Biochemist: Our starting design is a 113-residue nanobody against a GrpB family protein from the Parcubacteria group.

Target: MVGLKRGMVKLVPHNPEWDELFQSERMKLLKVFGDLVVDIQHIGSTAIPTIPAKPIIDIAILVKLLKEVNNYVEKIGRLGYQKKQENRPERLFFTKGPEDNRIVYLHVGDDSTNYIKDMILFRDYLIQNPREAKRYADFKQELAEKFADNREPYTAAKEKFVQEAIDRAKASR

Starting design: QVQLVESGGGLVQPGRSLRLSCAASGYPVSFFAMAWYRQAPGKQRELVASITIVGSTKYADSVKGRFTISRDNGKNTVYLQMNSLKPEDTAVYYCNVYFRLYWGQGTQVTVSS

Here is the predicted structure of the unmutated complex.
């Protein structure tokens, strides 16, 4: 099962079918982006088998040059993705699914920043560090219970934890 | 989880060739952007060559024209063909999924007369 209403904070147990959904989307995205692609990876909590997650698949695409992605927005749209307006030069962000059933978040970046690298590092760090993964899972569960109908404090606290974990991963390697 | 094992290093004379292999298991190597890196004594690890999930390649200036990265999906293996080797190519060579921080043991290449 995948999909969550926009603005909700609900965590569900890991579902092995999330990888299958990622692989299906990966093949479609490969066809659209073509030679612009460097890499496409499943990221975020749905890519970490040992923890619960919001049932929305996070996909990272590393491209050769981020500014060229704007030439693909129409083709990406034919796959059901909608580009979101942001003041963030490190990424382009797309969503798939209507507001009452978000199913994919697509993160697109290039080598000019560490955005994509850091999301991959965070995933890999938690996969290799079960105690940290459990800390993150317990932390998210507490936040979801506390802020069930108020996503902004949930997101802010989660982002701080994520950045601190990335900093630890970089320092230990 | 993809597991990677480097092999094919050795001691060779300048001007000779070697082919390094990066055997993958656990997941298809074609699902990842792959790269070869090297680290000479006292130096930082550097990117040598990379291949995207669609087969596009990129090379460090110091090896361009001499080294070729390739992928054999049937054998689940990535190769680095190293021609016209120079003493400056002496290093431990590592293959990895692009941008991953965790490394294997690598394979030693020594170019010396």
């Amino acid at each position: 099962m995948v999909g969550l209403k926009r603005g909700m904070v609900k965590l569900v147990p890991h579902n092995p079918e999330w990888d299958e959904l990622f692989q299906s989307e990966r093949m479609k995205l490969l066809k659209v982006f073509g030679d612009l692609v460097v890499d496409i990876q499943h990221i975020g909590s749905t890519a970490i088998p040992t923890i619960p997650a919001k049932p929305i698949i996070d996909i990272a695409i590393l491209v050769k040059l981020l500014k060229e992605v704007n030439n693909y927005v129409e083709k990406i749209g034919r796959l059901g993705y909608q580009k979101k307006q942001e003041n963030r030069p490190e990424r382009l962000f797309f969503t798939k699914g209507p507001e009452d059933n978000r199913i994919v978040y697509l993160h697109v970046g290039d080598d000019s920043t560490n955005y994509i690298k850091d999301m991959i590092l965070f995933r890999d760090y938690l996969i290799q560090n079960p105690r940290e993964a459990k800390r993150y899972a317990d932390f998210k569960q507490e936040l979801a219970e506390k802020f069930a109908d108020n996503r902004e404090p949930y997101t802010a606290a989660k982002e701080k934890f994520v950045q601190e974990a990335i900093d630890r991963a970089k320092a230990s390697r | 989880q993809v597991q990677l094992v480097e092999s094919g290093g050795g001691l060779v004379q300048p001007g000779r060739s070697l082919r390094l292999s990066c055997a993958a298991s656990g997941y298809p190597v074609s699902f990842f952007a792959m790269a070869w890196y090297r680290q000479a004594p006292g130096k930082q690890r550097e990117l040598v060559a990379s291949i995207t999930i669609v087969g596009s390649t990129k090379y460090a200036d110091s090896v361009k024209g001499r080294f070729t990265i390739s992928r054999d999906n049937g054998k689940n293996t990535v190769y680095l063909q190293m021609n016209s080797l120079k003493p400056e190519d002496t290093a431990v060579y590592y293959c990895n999924v692009y941008f991953r921080l965790y490394w294997g043991q690598g394979t030693q290449v020594t170019v010396s007369s």

How does the binder sit?

Structural biologist: Every structure and binding verdict here comes from computation, not experiment. Numbering runs sequentially along each chain, not by an antibody scheme.

The binder's CDR1 and CDR2 loops meet the target strand running from Val38 to Gln41, with binder Ile53 pairing its backbone with Val38. Binder Tyr27, Ser30 and Phe31 reach the target helix carrying Gln23 and Arg26. In CDR3, Tyr98 and Phe99 cover target Leu62, and the loop continues along the target's helical Lys117 and Leu121.

Biochemist: If we introduce V97L, should we expect the binder to improve?

Structural biologist: Yes, a large improvement is expected, and this becomes the working design. Binder Val97, in CDR3, only grazes target Gln41, and leucine makes no consistent target contact, so the contacts don't explain the gain. The larger side chain may help position the loop.

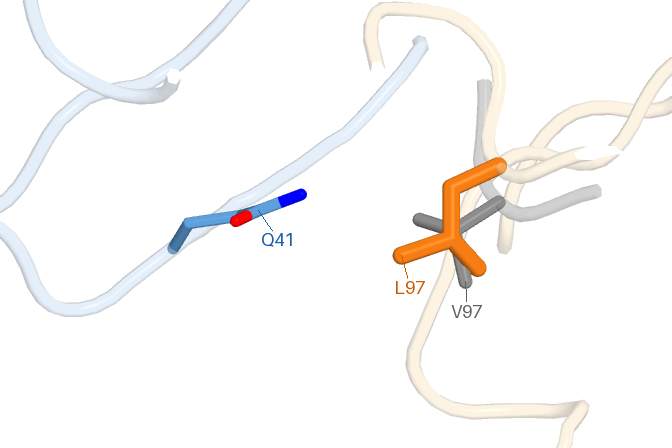
V97L near target Gln41, with the old side chain gray, the new one orange and the target blue. The close-ups each come from a single predicted structure, whose polar contacts are dashed; the text counts only contacts that most of the models share.

Biochemist: Explain what A33S does to binding.

Structural biologist: It is predicted to impair binding severely. Binder Ala33, in CDR1, nestles against target Val38 and Asp39, and its backbone hydrogen-bonds to Asp39. With serine, no reliable binding pose emerges. Even a small hydroxyl may be hard to accommodate there.

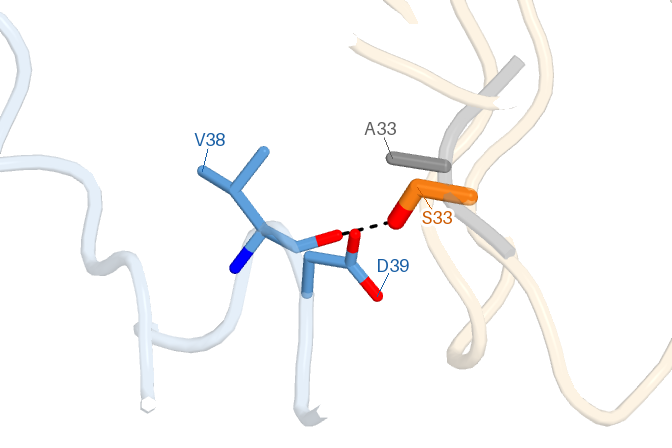
A33S beside target Val38 and Asp39.

Biochemist: Is binding worse or better with T52I?

Structural biologist: Far worse, in the prediction. Binder Thr52, in CDR2, rests on target Val38, while the isoleucine variant cannot be placed with confidence. More hydrocarbon might seem suitable beside valine, but perhaps the bulk doesn't fit, or the loop needs threonine's hydroxyl.

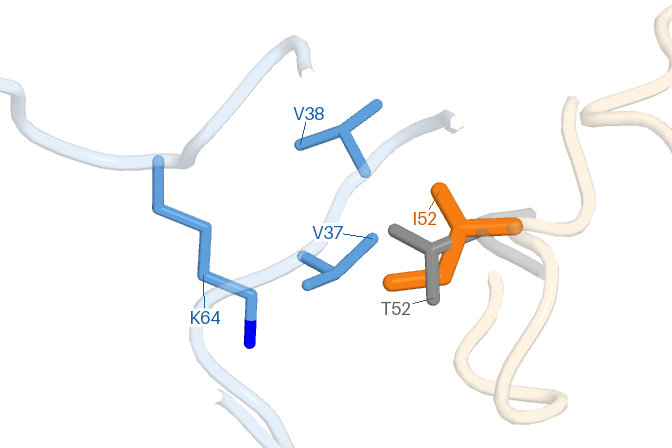
T52I with target Val37, Val38 and Lys64.

Biochemist: Tighter or looser binding after F31W and I53K together?

Structural biologist: Much looser, as modelled, with no dependable pose. Binder Phe31 leans on target Arg26, while binder Ile53 fits among target Leu30, Val37, Asp39 and Ile40. Lysine would bring charge into that largely hydrophobic patch, and tryptophan adds bulk beside the helix. Either could be responsible.

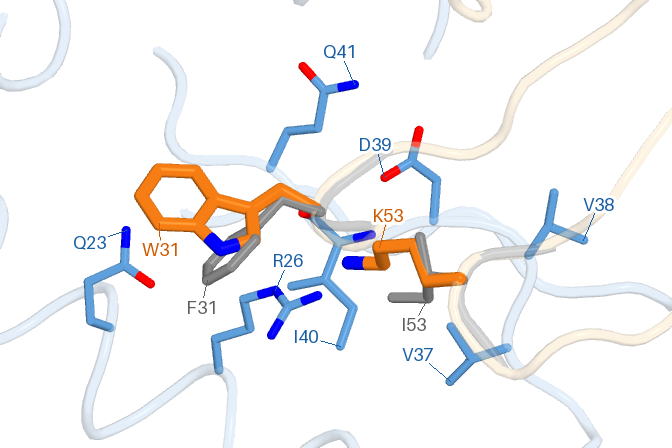
I53K and F31W laid onto the earlier design's pose, with target Gln23, Arg26 and Val37 through Gln41.

Biochemist: Would you classify Y98D as affinity-enhancing, affinity-reducing or neutral?

Structural biologist: Strongly affinity-reducing, by prediction. Binder Tyr98 lies against target Val38 and Leu62 and hydrogen-bonds to target Asp111. The variant has no convincing placement. Aspartate removes the ring and would put negative charge near target Asp39 and Asp111, both plausible costs.

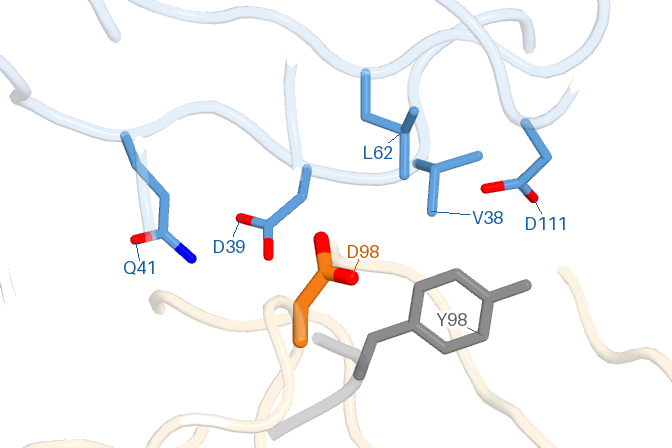
Y98D laid onto the earlier design's pose, with target Val38, Asp39, Gln41, Leu62 and Asp111.

Biochemist: Can F31E with Y102S be regarded as beneficial for engaging the target?

Structural biologist: Yes, the pair is predicted to be beneficial, and joins V97L in the working design. Where binder Phe31 rests on target Arg26, glutamate only brushes Arg26, Asp39 and Ile40. Binder Tyr102 contacts target Gln128, but serine finds no lasting partner. Elsewhere, binder Phe32 gains packing against target Gln41, while binder Tyr27 loses its hydrogen bond to target Gln23. CDR1 may settle better against the strand, though neither mutation can be credited alone.

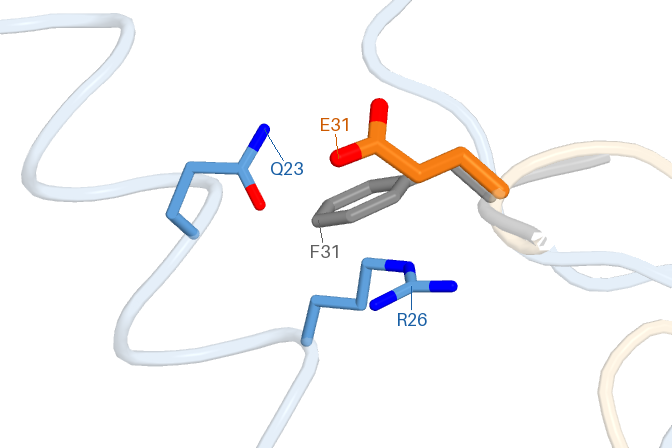
F31E with target Gln23 and Arg26.

Biochemist: If we introduce F99P, should we expect an improvement?

Structural biologist: No, expect a steep decline. Binder Phe99 touches target Asp39, Leu62, Lys117 and Ile120; proline keeps only the last two. Binder Ala33 also loses its contact with target Val38 and its backbone hydrogen bond to Asp39. Binder Tyr98 gains packing on Val38, and binder Arg100 a salt bridge to target Asp124, but these apparently cannot compensate.

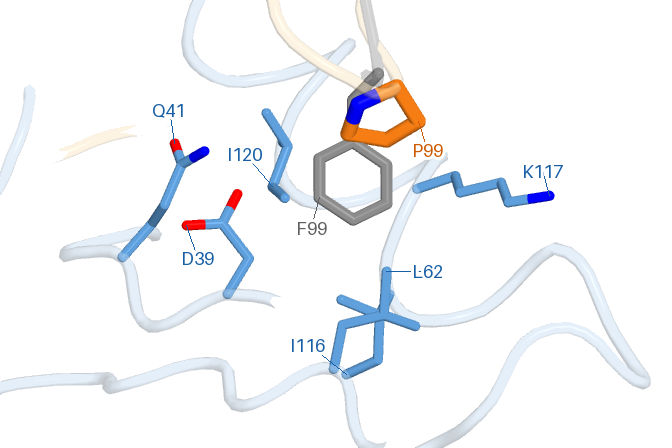
F99P among target Asp39, Gln41, Leu62, Ile116, Lys117 and Ile120.

Biochemist: What does F32L do to binding?

Structural biologist: It greatly impairs predicted binding. Binder Phe32 lies against target Gln41, whereas leucine holds no stable contact, and neighbouring Ala33 loses its hydrogen bond to target Asp39. The flat ring may brace this stretch of CDR1 against the strand.

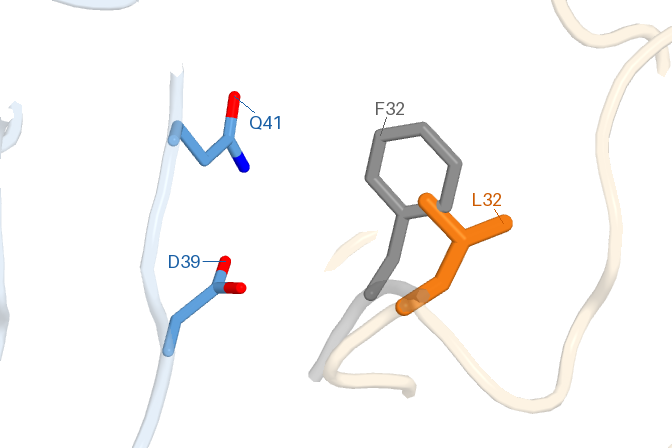
F32L near target Asp39 and Gln41.

Biochemist: Is binding worse or better with S30D?

Structural biologist: Neither; it is computed to be about the same, so the working design keeps Ser30. Both serine and aspartate merely skim target Arg26. An opposite charge seems to offer little with such marginal contact.

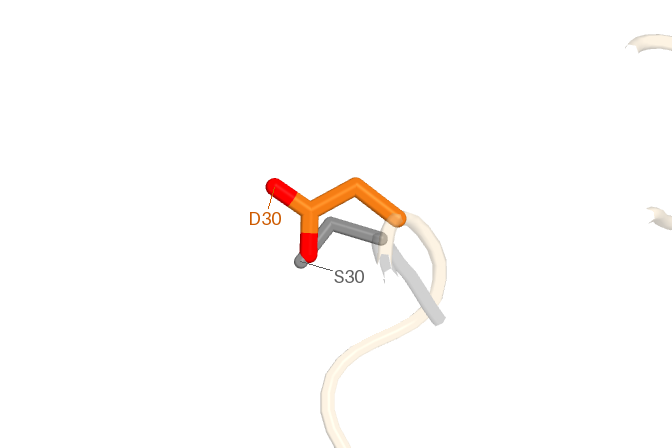
S30D, with no target residue close enough to be drawn.

Biochemist: Tighter or looser after F32P plus L101P?

Structural biologist: Looser, the prediction says. At binder position 32, packing against target Gln41 gives way to glancing contacts with Asp39 and Gln41. Binder Leu101 reaches target Leu121 and Arg173, but proline retains only Leu121. Binder Tyr27 does gain a hydrogen bond to Gln41. Lost packing or proline's constrained backbone could matter at either site.

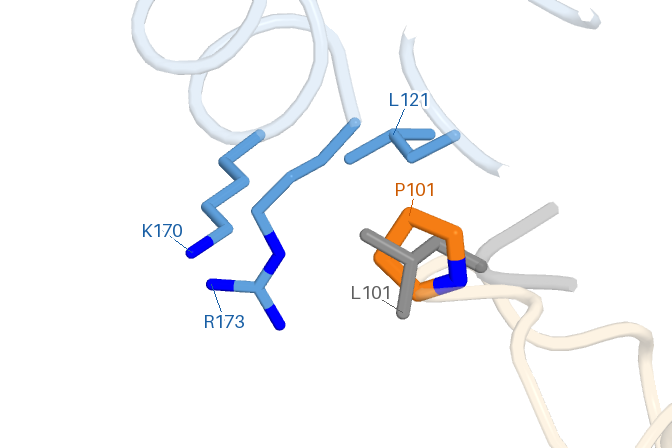
L101P with target Leu121, Lys170 and Arg173.

Biochemist: Classify F99L: affinity-enhancing, affinity-reducing or neutral?

Structural biologist: Affinity-enhancing, as modelled, and it enters the working design. Leucine preserves phenylalanine's contacts with target Asp39, Leu62, Lys117 and Ile120, and binder Tyr98 gains packing against target Val38. A smaller hydrophobic side chain may fill the same space while letting its neighbour settle closer.

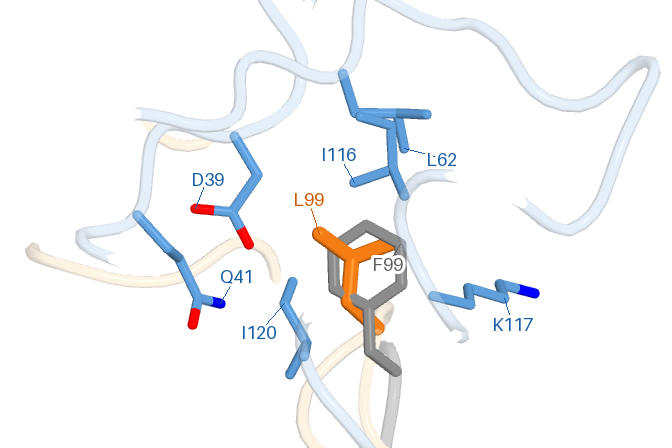
F99L among target Asp39, Gln41, Leu62, Ile116, Lys117 and Ile120.

Biochemist: Can A33H with L99P be considered beneficial?

Structural biologist: No, it is predicted to be highly detrimental, leaving no trustworthy pose. Histidine probably crowds the spot where binder Ala33 meets target Val38 and Asp39. Proline replaces a leucine that spans target Leu62 and Ile120, and already fares badly alone at position 99, so histidine's share is uncertain.

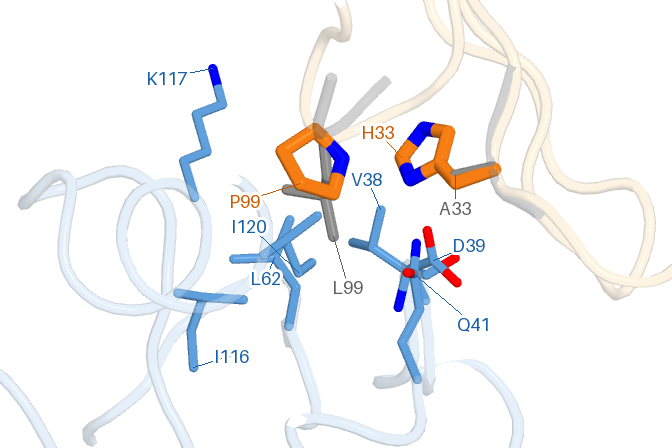
L99P and A33H laid onto the earlier design's pose, with target residues including Val38, Asp39, Leu62 and Ile120.

Biochemist: Should we expect the binder to improve with L99I?

Structural biologist: No, expect a large decline. Isoleucine retains target Leu62, Lys117 and Ile120 but loses Asp39, and binder Ala33's hydrogen bond to Asp39 disappears too. Both losses also occur with F99P. Isoleucine branches next to the backbone, whereas leucine and phenylalanine branch one carbon further out, which suggests that shape matters here beyond hydrophobicity.

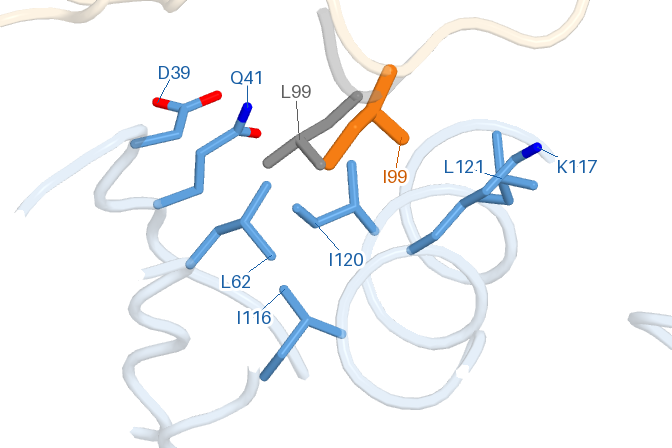
L99I with target residues including Asp39, Leu62, Lys117, Ile120 and Leu121.

Biochemist: Explain what I53E and L101S together do to binding.

Structural biologist: They sharply impair modelled binding, and the variant has no credible docked position. Glutamate would put charge where binder Ile53 meets target Leu30, Val37 and Ile40. Binder Leu101 lies against target Leu121 and Arg173, with a backbone hydrogen bond to the latter, and serine offers much less packing surface. Both changes could hurt, but their effects aren't separated.

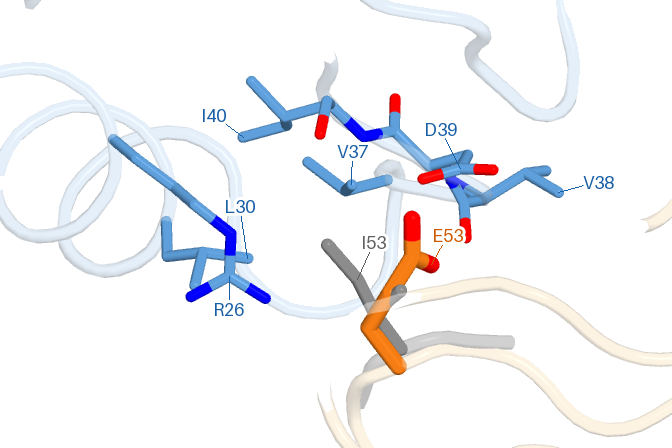
I53E laid onto the earlier design's pose, with target Arg26, Leu30 and Val37 through Ile40.

Biochemist: Is binding worse or better with V54A?

Structural biologist: Much worse, by prediction, with no reliable pose. Binder Val54 only lightly touches target Leu30, Gly34, Asp35 and Val37, which hardly explains so large an effect. It might support CDR2's shape or shelter neighbouring Ile53.

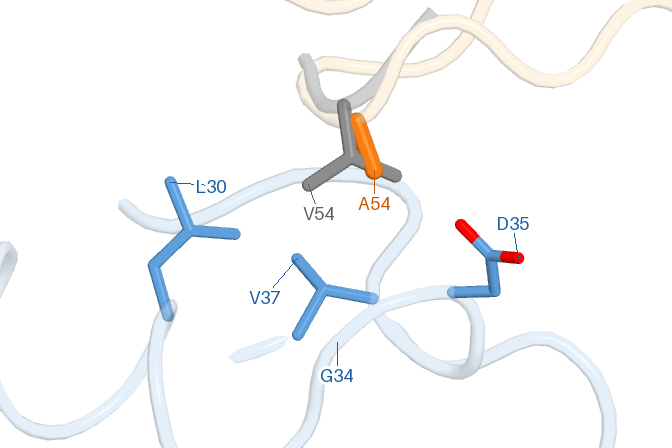
V54A near target Leu30, Gly34, Asp35 and Val37.

Biochemist: Which design comes out best overall?

Structural biologist: The one carrying F31E, V97L, F99L and Y102S. It is predicted to bind far better than the start, with a confidently modelled interface.

Final design: QVQLVESGGGLVQPGRSLRLSCAASGYPVSEFAMAWYRQAPGKQRELVASITIVGSTKYADSVKGRFTISRDNGKNTVYLQMNSLKPEDTAVYYCNLYLRLSWGQGTQVTVSS

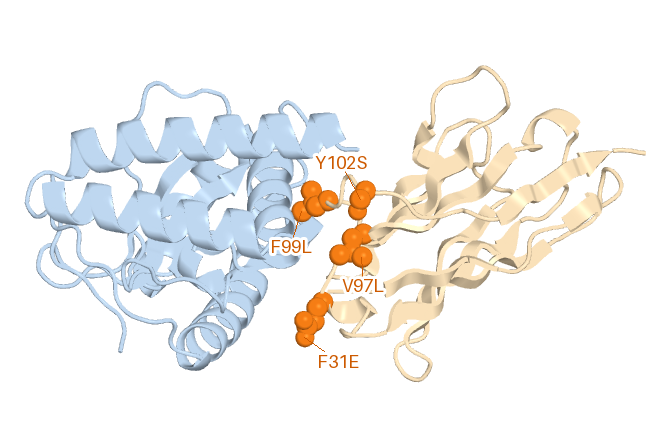
The final complex, with the target pale blue, the binder pale orange and side chains that differ from the start as orange spheres.

Biochemist: So what does this target want from a binder?

Structural biologist: The predictions favor a close fit along the target's Val38 to Gln41 strand. On the binder, that means aromatic Phe32, tiny Ala33, threonine at 52, and hydrophobic Ile53 with Val54 beside it. Backbone hydrogen bonds from Ala33 and Ile53 secure the strand, while binder Ser56 bonds to target Lys64.

In CDR3, they favor Tyr98 for its ring and its bond to target Asp111, leucine at 99 between target Leu62 and the helix, and Leu101 against target Leu121 and Arg173. Binder Leu97 is favored too, as are Glu31 and Ser102 jointly, despite little direct contact.

They argue against enlarging binder positions 33 or 52, trimming 54, removing the rings at 32 or 98, and putting proline or isoleucine at 99. Charge at 53 and proline or serine at 101 also look unfavorable, though that evidence comes only from paired mutations.